# Substitutions in an antibody against a PRC-barrel protein

The target is a bacterial PRC-barrel domain-containing protein.

Target sequence: MRISDLREKEVINCRDCKRLGYVCDIEFDICTGCITHIIVPGPCKIFGILGRDQEYVISCCHIKQIGPDIILVDVDAEKCLVKCE

Starting antibody Fv, numbered sequentially along each chain: VH: EVHLVESGGGLVQPGRSLRLSCAASGFTDDIYRYHWVRQAPGKGLEWVSDIRGDGGSTGYADSVKGRFTVSRDNAKNSLYLQMNSLRGEDTAIYYCAKREQPPGGPGERVLAVWGQGTTVTVSS VL: DIQMTQSPILLSASVGDRVTITCRASQSINNELNWYQQRTNGSPRLLIYAASNLQSGVPSRFSGSGSGTDFTLTINSLQPDDEADYYCQQDYSTSSVTFGAGTRLEIK

Predicted complex (target, then binder):
Amino acid sequence: MRISDLREKEVINCRDCKRLGYVCDIEFDICTGCITHIIVPGPCKIFGILGRDQEYVISCCHIKQIGPDIILVDVDAEKCLVKCE
Amino acid sequence: EVHLVESGGGLVQPGRSLRLSCAASGFTDDIYRYHWVRQAPGKGLEWVSDIRGDGGSTGYADSVKGRFTVSRDNAKNSLYLQMNSLRGEDTAIYYCAKREQPPGGPGERVLAVWGQGTTVTVSS
Amino acid sequence: DIQMTQSPILLSASVGDRVTITCRASQSINNELNWYQQRTNGSPRLLIYAASNLQSGVPSRFSGSGSGTDFTLTINSLQPDDEADYYCQQDYSTSSVTFGAGTRLEIK
Repeated sequence: MRISDLREKEVINCRDCKRLGYVCDIEFDICTGCITHIIVPGPCKIFGILGRDQEYVISCCHIKQIGPDIILVDVDAEKCLVKCE
Repeated sequence: EVHLVESGGGLVQPGRSLRLSCAASGFTDDIYRYHWVRQAPGKGLEWVSDIRGDGGSTGYADSVKGRFTVSRDNAKNSLYLQMNSLRGEDTAIYYCAKREQPPGGPGERVLAVWGQGTTVTVSS
Repeated sequence: DIQMTQSPILLSASVGDRVTITCRASQSINNELNWYQQRTNGSPRLLIYAASNLQSGVPSRFSGSGSGTDFTLTINSLQPDDEADYYCQQDYSTSSVTFGAGTRLEIK
């Protein structure tokens, strides 16, 4: 599997049955080479507020299944939401 | 960094009401949750209520549903717990706590910031 | 609701000992379990988050392990300042936050 393949997959949260969006990035540990998190763009707060975006940072420990088109996760989405720098 | 200071505790008769306040200082934002957690004398920690920083979502423990109301005033950067129909079993130290992203952590918010607590005594 | 069963209720040990405290959830909570320390007359202090991650400023003699339903807090080389109550807390449920009943750690 290539990292570009992940970007084609929609992340679905089974805890609340909501679509979180598509993977846009990953975090990994360069020393071990292990992917630690997948990153999904978060919702926009208000149109017209400039500068800050939000993203879901989801630990790979919470991935339940990776399918051809879907990544199934089990998270509290609100706890995973962080502000981008 | 965020600092939390609770106030409004005191001695009150059963059936009466009391309002607790939690003043937050430092950087805050509207997506982090604030919590009330209480501790009866000699007992463990009991979650009471939470509210999202923008006030858009609230939660309550079954033991306080219908009697307690949590609210937030973003302009004053303050959290409130309105406690009605107080009972003896509501006697406790009430802590305010806030979720924060841990430094270098997995990105999930945890209850990392705690106030000093305010004491509520419900007694005849 | 998710119930948290914590044991032992009371633990007595000597400086330099290694102690363990266990916490069991009534259902799988993945790794979404936190550990807190509360000294006498003090506020709760986060020690471990997400089962095994050490909070900033917490001594490395504290460690956590487990996933699913069974979790352990370990204190290596016990120090006098570790005398406190210890609580586990499940962070899985969005509708409530549940604490274990607590473990009192006493230093002989």

Every structure and outcome here is a computed prediction, not a measurement.

## Step 1: heavy-chain P106F and light-chain Y92F

Heavy-chain P106 rests against target H37 and forms a backbone hydrogen bond with it. Light-chain Y92 does the same with target R15 and also hydrogen-bonds to D74. Do P106F and Y92F improve or worsen predicted binding?

Result: They worsen it greatly, so the starting design stays. The variant cannot be placed reliably on the target. Losing the tyrosine hydroxyl or the proline's rigidity could be responsible.

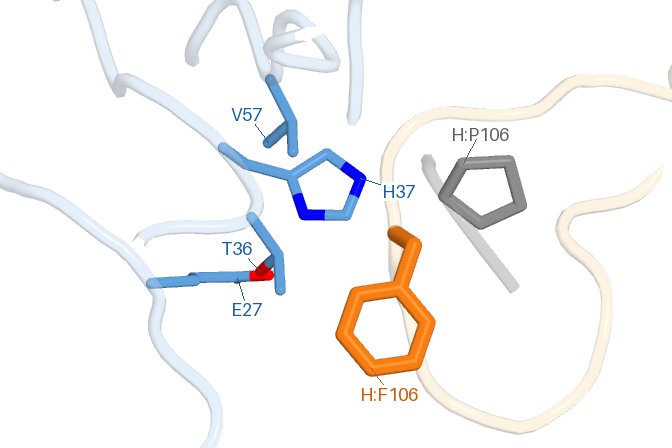
Heavy-chain P106F near target E27, T36, H37 and V57, with the old side chain gray, the new one orange and target residues blue. Throughout, dashed lines are the polar contacts of just the one model drawn; the discussion ignores those that don't recur across predictions.

## Step 2: light-chain N30K and E32D

Light-chain N30 hydrogen-bonds to target D74, while light-chain E32 forms salt bridges with target R15 and K79 and touches H62. Are N30K and E32D neutral as far as predicted binding goes?

Result: Yes, about neutral, and neither is kept. The lysine pairs with target D74 and touches H62. The shorter aspartate hydrogen-bonds to target H62 and holds K79 but loses R15. Some heavy-chain contacts also disappear, so gains and losses may cancel.

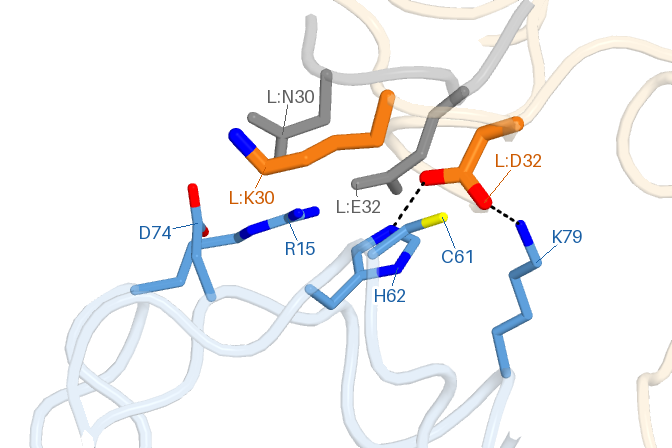
Light-chain N30K and E32D beside target R15, H62, D74 and K79.

## Step 3: light-chain N30I and N31D

These two asparagines hydrogen-bond to target D74 and H62, respectively. Statement: N30I with N31D would impair recognition of the target. True?

Result: Not true; recognition is predicted to improve, and both substitutions are carried forward. The isoleucine lies against target C61, H62 and D74, while the aspartate keeps the H62 hydrogen bond and touches C61. Broader packing plausibly outweighs the lost hydrogen bond, though neither substitution is tested alone.

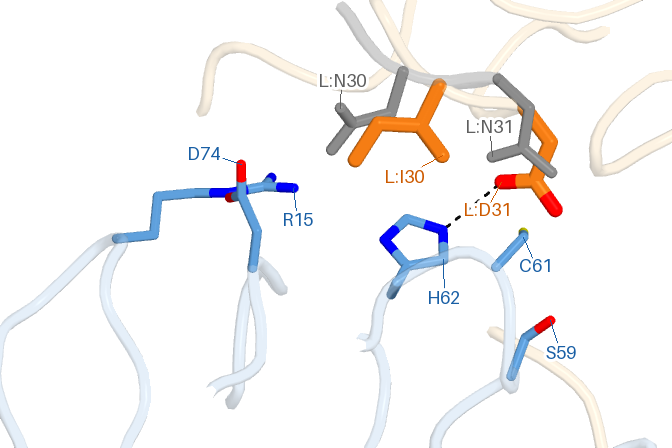
Light-chain N30I and N31D beside target C61, H62 and D74.

## Step 4: heavy-chain P106L and G107Y

In the best design so far, heavy-chain P106 touches target E27, and heavy-chain G107 grazes target V82. Is predicted binding worse or better with P106L and G107Y?

Result: Neither; it is essentially unchanged, and the pair is dropped. The tyrosine hydrogen-bonds to target E27 and lies against H37, V57 and V82. The leucine finds no lasting partner, however, and contacts with target K79 thin out, perhaps offsetting the gain.

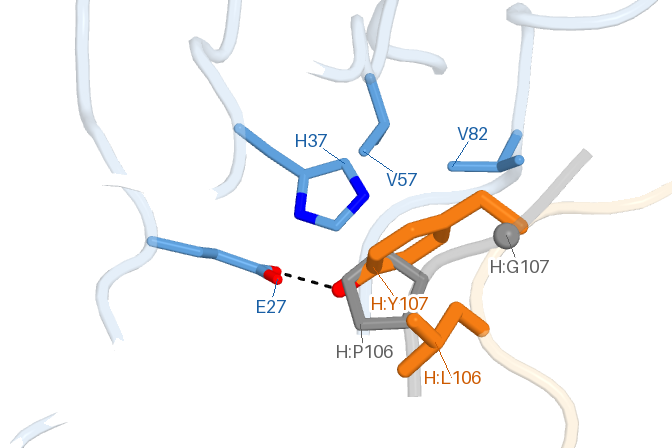
Heavy-chain P106L and G107Y near target E27, H37, V57 and V82.

## Step 5: heavy-chain I31F and Y32M

Heavy-chain I31 only brushes target Q54 and E78, as heavy-chain Y32 does target L81 and K83. Weaker or stronger in prediction: the binder with I31F and Y32M?

Result: Neither, so the best design so far stands. The phenylalanine skims target K45 and Q54, and the methionine makes no consistent contact. Heavy-chain R52 gains a salt bridge with target E78, but the substituted positions seem peripheral in this design.

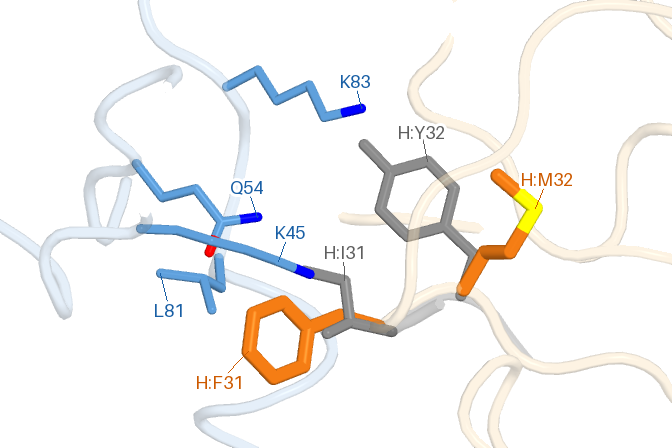
Heavy-chain I31F and Y32M near target K45, Q54, L81 and K83.

## Step 6: heavy-chain G105P and light-chain I30M

Heavy-chain G105 has no regular target partner, whereas light-chain I30 sits against target C61, H62 and D74. Can you tell whether G105P with I30M improves or worsens predicted binding?

Result: It worsens it sharply and is discarded. The methionine still reaches target H62 and D74, but light-chain positions 30 and 31 both lose target C61. Heavy-chain R109 also loses contacts with target E78 and K79. Flexible methionine may fit less snugly, or proline may distort the heavy-chain loop.

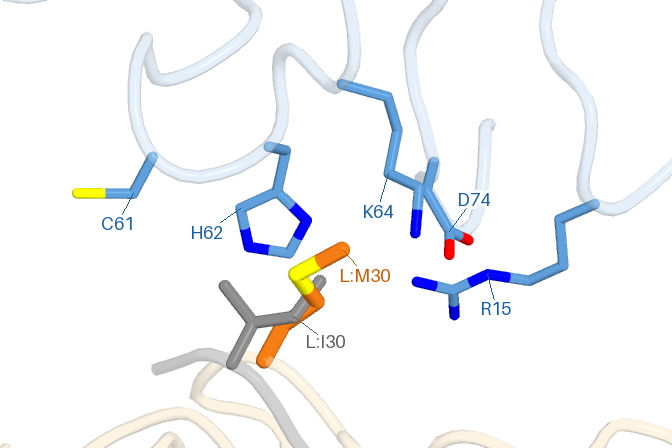
Light-chain I30M beside target C61, H62 and D74.

## Step 7: heavy-chain R52D and light-chain D31P

Heavy-chain R52 just reaches target E78. Light-chain D31 touches target C61 and hydrogen-bonds to H62. Is R52D with D31P a neutral change?

Result: No, it is predicted to be very detrimental and is rejected. No dependable binding arrangement emerges, so explanations are tentative. The new aspartate may repel target E78, while proline removes a hydrogen-bonding side chain and constrains the backbone.

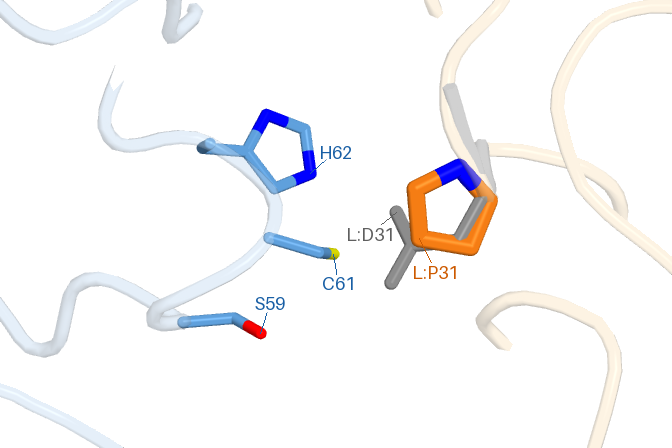
Light-chain D31P, laid onto the earlier design's pose, near target S59, C61 and H62.

## Step 8: heavy-chain G105R

This glycine lies in the third heavy-chain binding loop, without any persistent contact with the target. Statement: G105R would impair recognition. True?

Result: Not true; predicted recognition improves, and G105R is kept. The arginine has no stable target partner either. Elsewhere, heavy-chain R52 pairs with target E78 and heavy-chain P106 meets target V82, while other contacts vanish. The contacts do not clearly explain the gain.

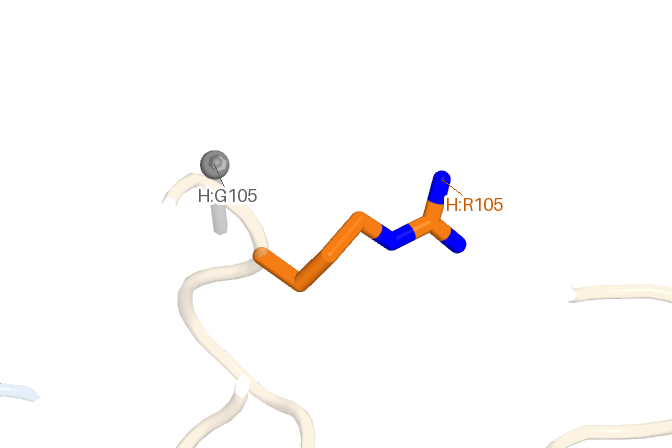
Heavy-chain G105R, with the old binder laid onto the new pose and no target residue close enough to draw.

## Step 9: light-chain I30T and Y92W

Light-chain I30 covers target C61, H62 and D74. Light-chain Y92 lies against target R15 and D74, hydrogen-bonding to both. Is predicted binding worse or better with I30T and Y92W?

Result: Much worse, so neither is retained. The smaller threonine only grazes the target. The tryptophan keeps target R15 but loses both packing and hydrogen bonding with D74. A looser fit around that aspartate is the likely cost.

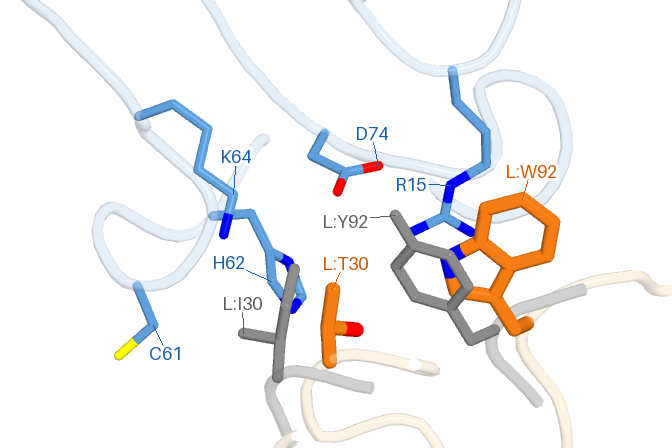
Light-chain I30T and Y92W beside target R15, C61, H62 and D74.

## Step 10: light-chain I30L and E32N

Light-chain I30 contacts target C61, H62 and D74. Nearby, light-chain E32 touches target H62 and pairs with the positive R15 and K79. Weaker or stronger: the binder with I30L and E32N?

Result: Far weaker in prediction, and the pair is dropped. The leucine retains only target D74, and the uncharged asparagine trades the salt bridges for a hydrogen bond to target K79. Both altered shape and lost charge may matter.

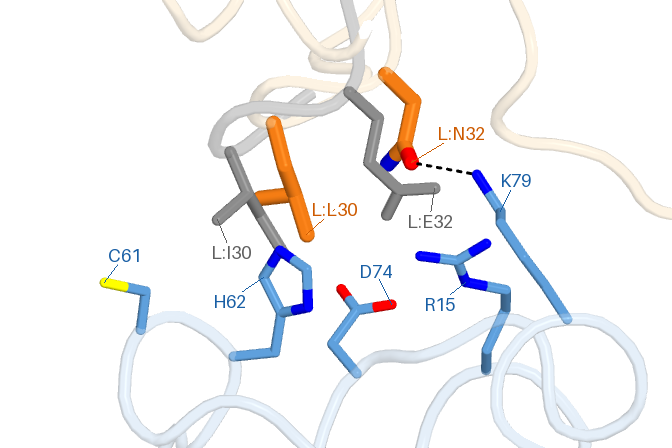
Light-chain I30L and E32N near target R15, H62, D74 and K79.

## Step 11: light-chain I30D and D31S

Light-chain I30 offers a nonpolar surface to target C61, H62 and D74, and light-chain D31 hydrogen-bonds to target H62. Do I30D and D31S improve or worsen predicted binding?

Result: They worsen it greatly and are discarded. The new aspartate forms a salt bridge with target K64 but sits near the negative D74. The serine holds no contact, and light-chain E32 loses target H62 and K79. Repulsion and lost contacts probably outweigh the new bridge.

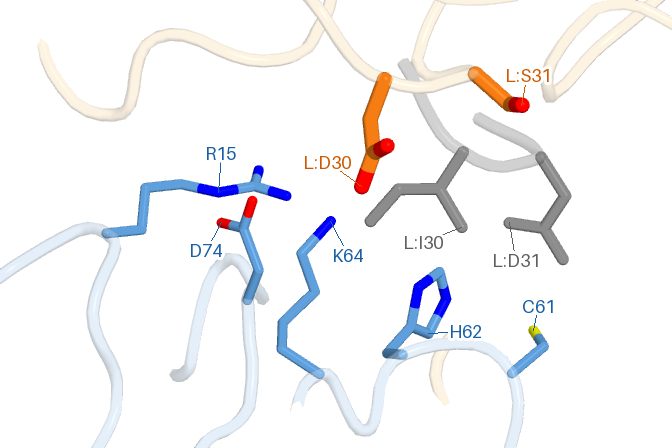
Light-chain I30D and D31S beside target H62, K64 and D74.

## Step 12: light-chain T94S

Light-chain T94 leans on target D76. Serine retains its hydroxyl but lacks its methyl group. Is T94S neutral as far as predicted binding goes?

Result: Yes, about neutral, and threonine stays. The serine scarcely reaches target D76, suggesting that the methyl's packing contributes little here.

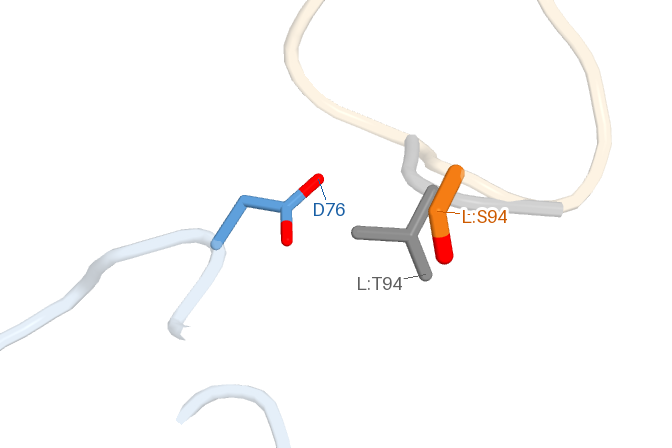
Light-chain T94S beside target D76.

## Step 13: heavy-chain R33F and light-chain D31P

Heavy-chain R33 forms a salt bridge with target E78, and light-chain D31 hydrogen-bonds to target H62. Statement: R33F with D31P would impair recognition. True?

Result: True, predicted recognition is severely impaired, and the pair is rejected. The modelled complex is too uncertain to read for contacts. Light-chain D31P also appears in step 7, which casts suspicion on it, but both steps additionally remove an arginine near target E78.

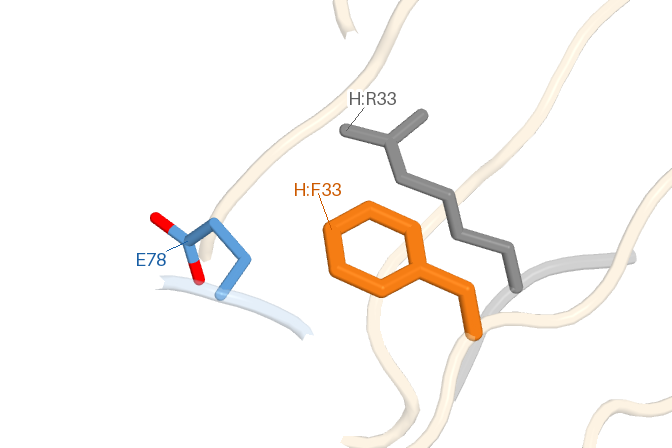
Heavy-chain R33F beside target E78.

## Step 14: heavy-chain R109D and light-chain S93Y

Heavy-chain R109 hydrogen-bonds to the backbone of target E78 and L81 and touches K79. Light-chain S93 has no settled target partner. Is predicted binding worse or better with R109D and S93Y?

Result: Better, and both join the best design so far. The aspartate stays against target K79 and forms a salt bridge with K83, while the tyrosine rests on target R15. Heavy-chain I31 and Y32 also meet target K83. An acid suits nearby lysines, and an aromatic ring suits arginine's flat end, so either substitution could contribute.

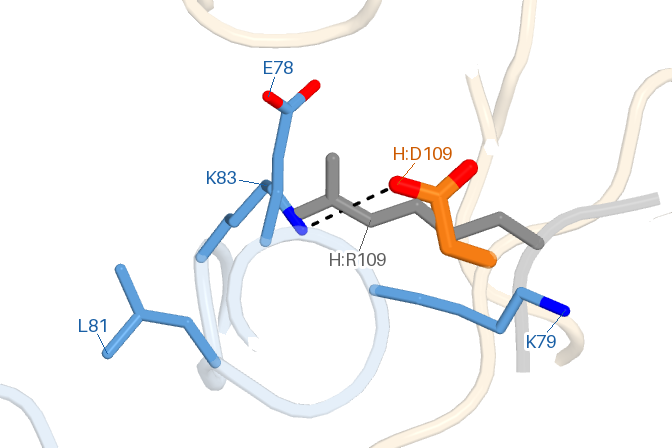
Heavy-chain R109D near target E78, K79, L81 and K83.

## Step 15: heavy-chain P102I and light-chain Y92K

Heavy-chain P102 makes no sustained target contact, while light-chain Y92 engages target R15 and D74. Weaker or stronger: the binder with P102I and Y92K?

Result: It is predicted to be much weaker, and neither substitution is kept. The lysine preserves the backbone hydrogen bond to target R15 but brings a positive charge beside it and loses D74. That mismatch is a plausible cause, although replacing the proline may also reshape the heavy-chain loop.

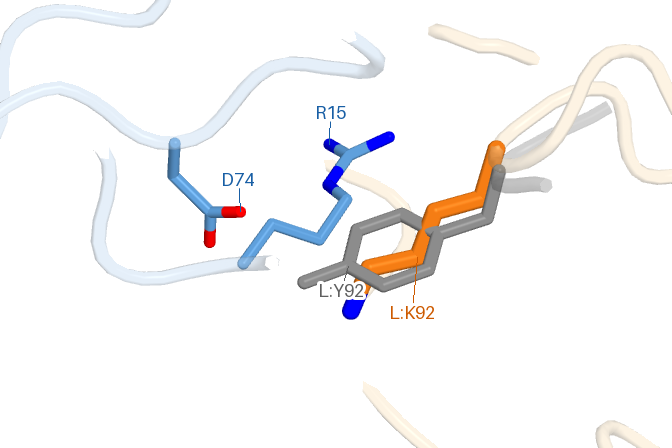
Light-chain Y92K beside target R15 and D74.

## Step 16: light-chain Y92N

Light-chain Y92 spans target R15 and D74 with both packing and hydrogen bonds. Asparagine can also hydrogen-bond, but is smaller. Can you tell whether Y92N improves or worsens predicted binding?

Result: It worsens it greatly, and tyrosine stays. The variant has no reliable placement on the target. Because this substitution comes alone, it shows that the position matters, probably through the ring's surface and the hydroxyl's reach.

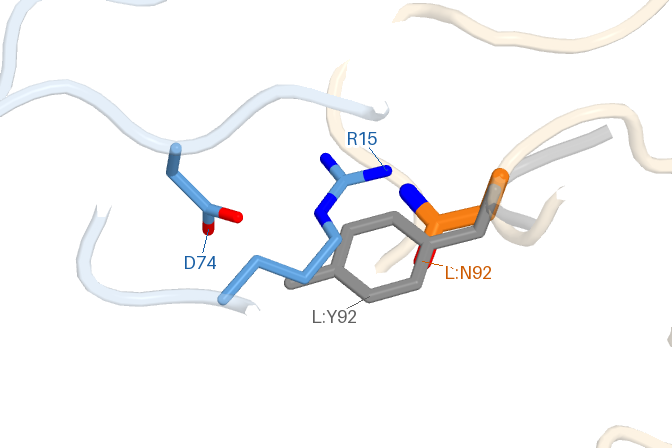
Light-chain Y92N near target R15 and D74.

## Step 17: heavy-chain D109Q

Heavy-chain D109 touches target K79 and pairs with K83. Is D109Q, which removes the charge, neutral for predicted binding?

Result: Yes, about neutral, and aspartate is retained. The glutamine loses the salt bridge, keeps target K79 and hydrogen-bonds to the backbone of E78. The bridge therefore seems replaceable, a reason not to credit it alone for step 14.

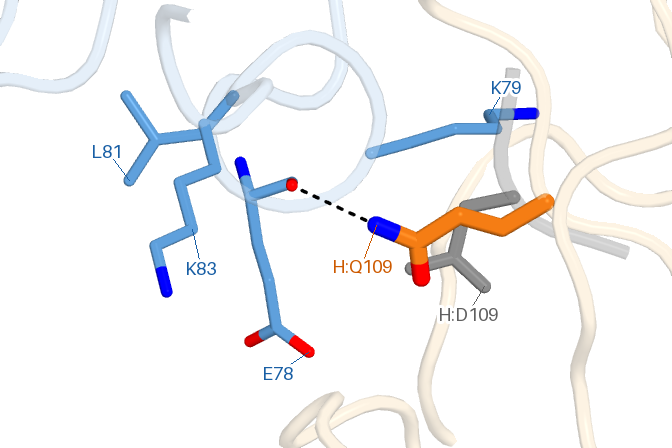
Heavy-chain D109Q near target E78, K79, L81 and K83.

## Step 18: light-chain D91E and Y93E

Light-chain D91 holds target K79 through a salt bridge and a backbone hydrogen bond, and light-chain Y93 lies against target R15. Statement: D91E with Y93E would impair recognition. True?

Result: True, predicted recognition is impaired, and the pair is dropped. Light-chain E91 keeps only the salt bridge, and light-chain E93 loses target R15 despite their opposite charges. Light-chain E32 also gives up target K79. The longer acid may disturb the fit around that lysine, and the missing ring may cost packing.

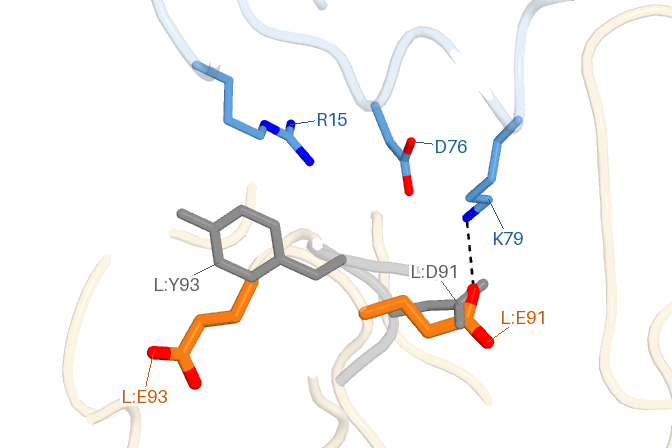
Light-chain D91E and Y93E near target R15, D76 and K79.

## The design with the retained substitutions

The overall best carries heavy-chain G105R and R109D with light-chain N30I, N31D and S93Y. It is predicted to bind far better than the starting design, and its interface is modelled with confidence.

Final sequence: VH: EVHLVESGGGLVQPGRSLRLSCAASGFTDDIYRYHWVRQAPGKGLEWVSDIRGDGGSTGYADSVKGRFTVSRDNAKNSLYLQMNSLRGEDTAIYYCAKREQPPGRPGEDVLAVWGQGTTVTVSS VL: DIQMTQSPILLSASVGDRVTITCRASQSIIDELNWYQQRTNGSPRLLIYAASNLQSGVPSRFSGSGSGTDFTLTINSLQPDDEADYYCQQDYYTSSVTFGAGTRLEIK

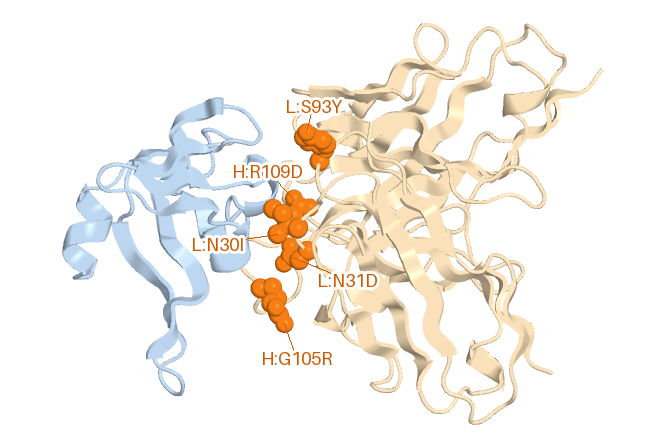
The final complex, with the target pale blue, the binder pale orange and side chains that differ from the start as orange spheres.

## What this target wants from a binder

The predictions favor an interface carried largely by the light chain. Tyrosine at light-chain 92, against target R15 and D74, has the clearest support. Isoleucine at light-chain 30 and aspartate at 31 suit the patch around target H62, and tyrosine at light-chain 93 adds packing against target R15, though these preferences come from paired substitutions.

The favored designs also match charges, with light-chain E32 and D91 around target K79 and heavy-chain R33 facing target E78. Heavy-chain 109 accepts aspartate or glutamine, and light-chain 94 accepts threonine or serine. Arginine is favored at heavy-chain 105 for reasons the contacts leave open.

The predictions argue against replacing light-chain Y92. With less certainty about individual causes, they also disfavor exchanging light-chain I30 even for similar nonpolar residues, putting proline at light-chain 31, removing the arginines near target E78, and placing like charges beside target R15 or D74.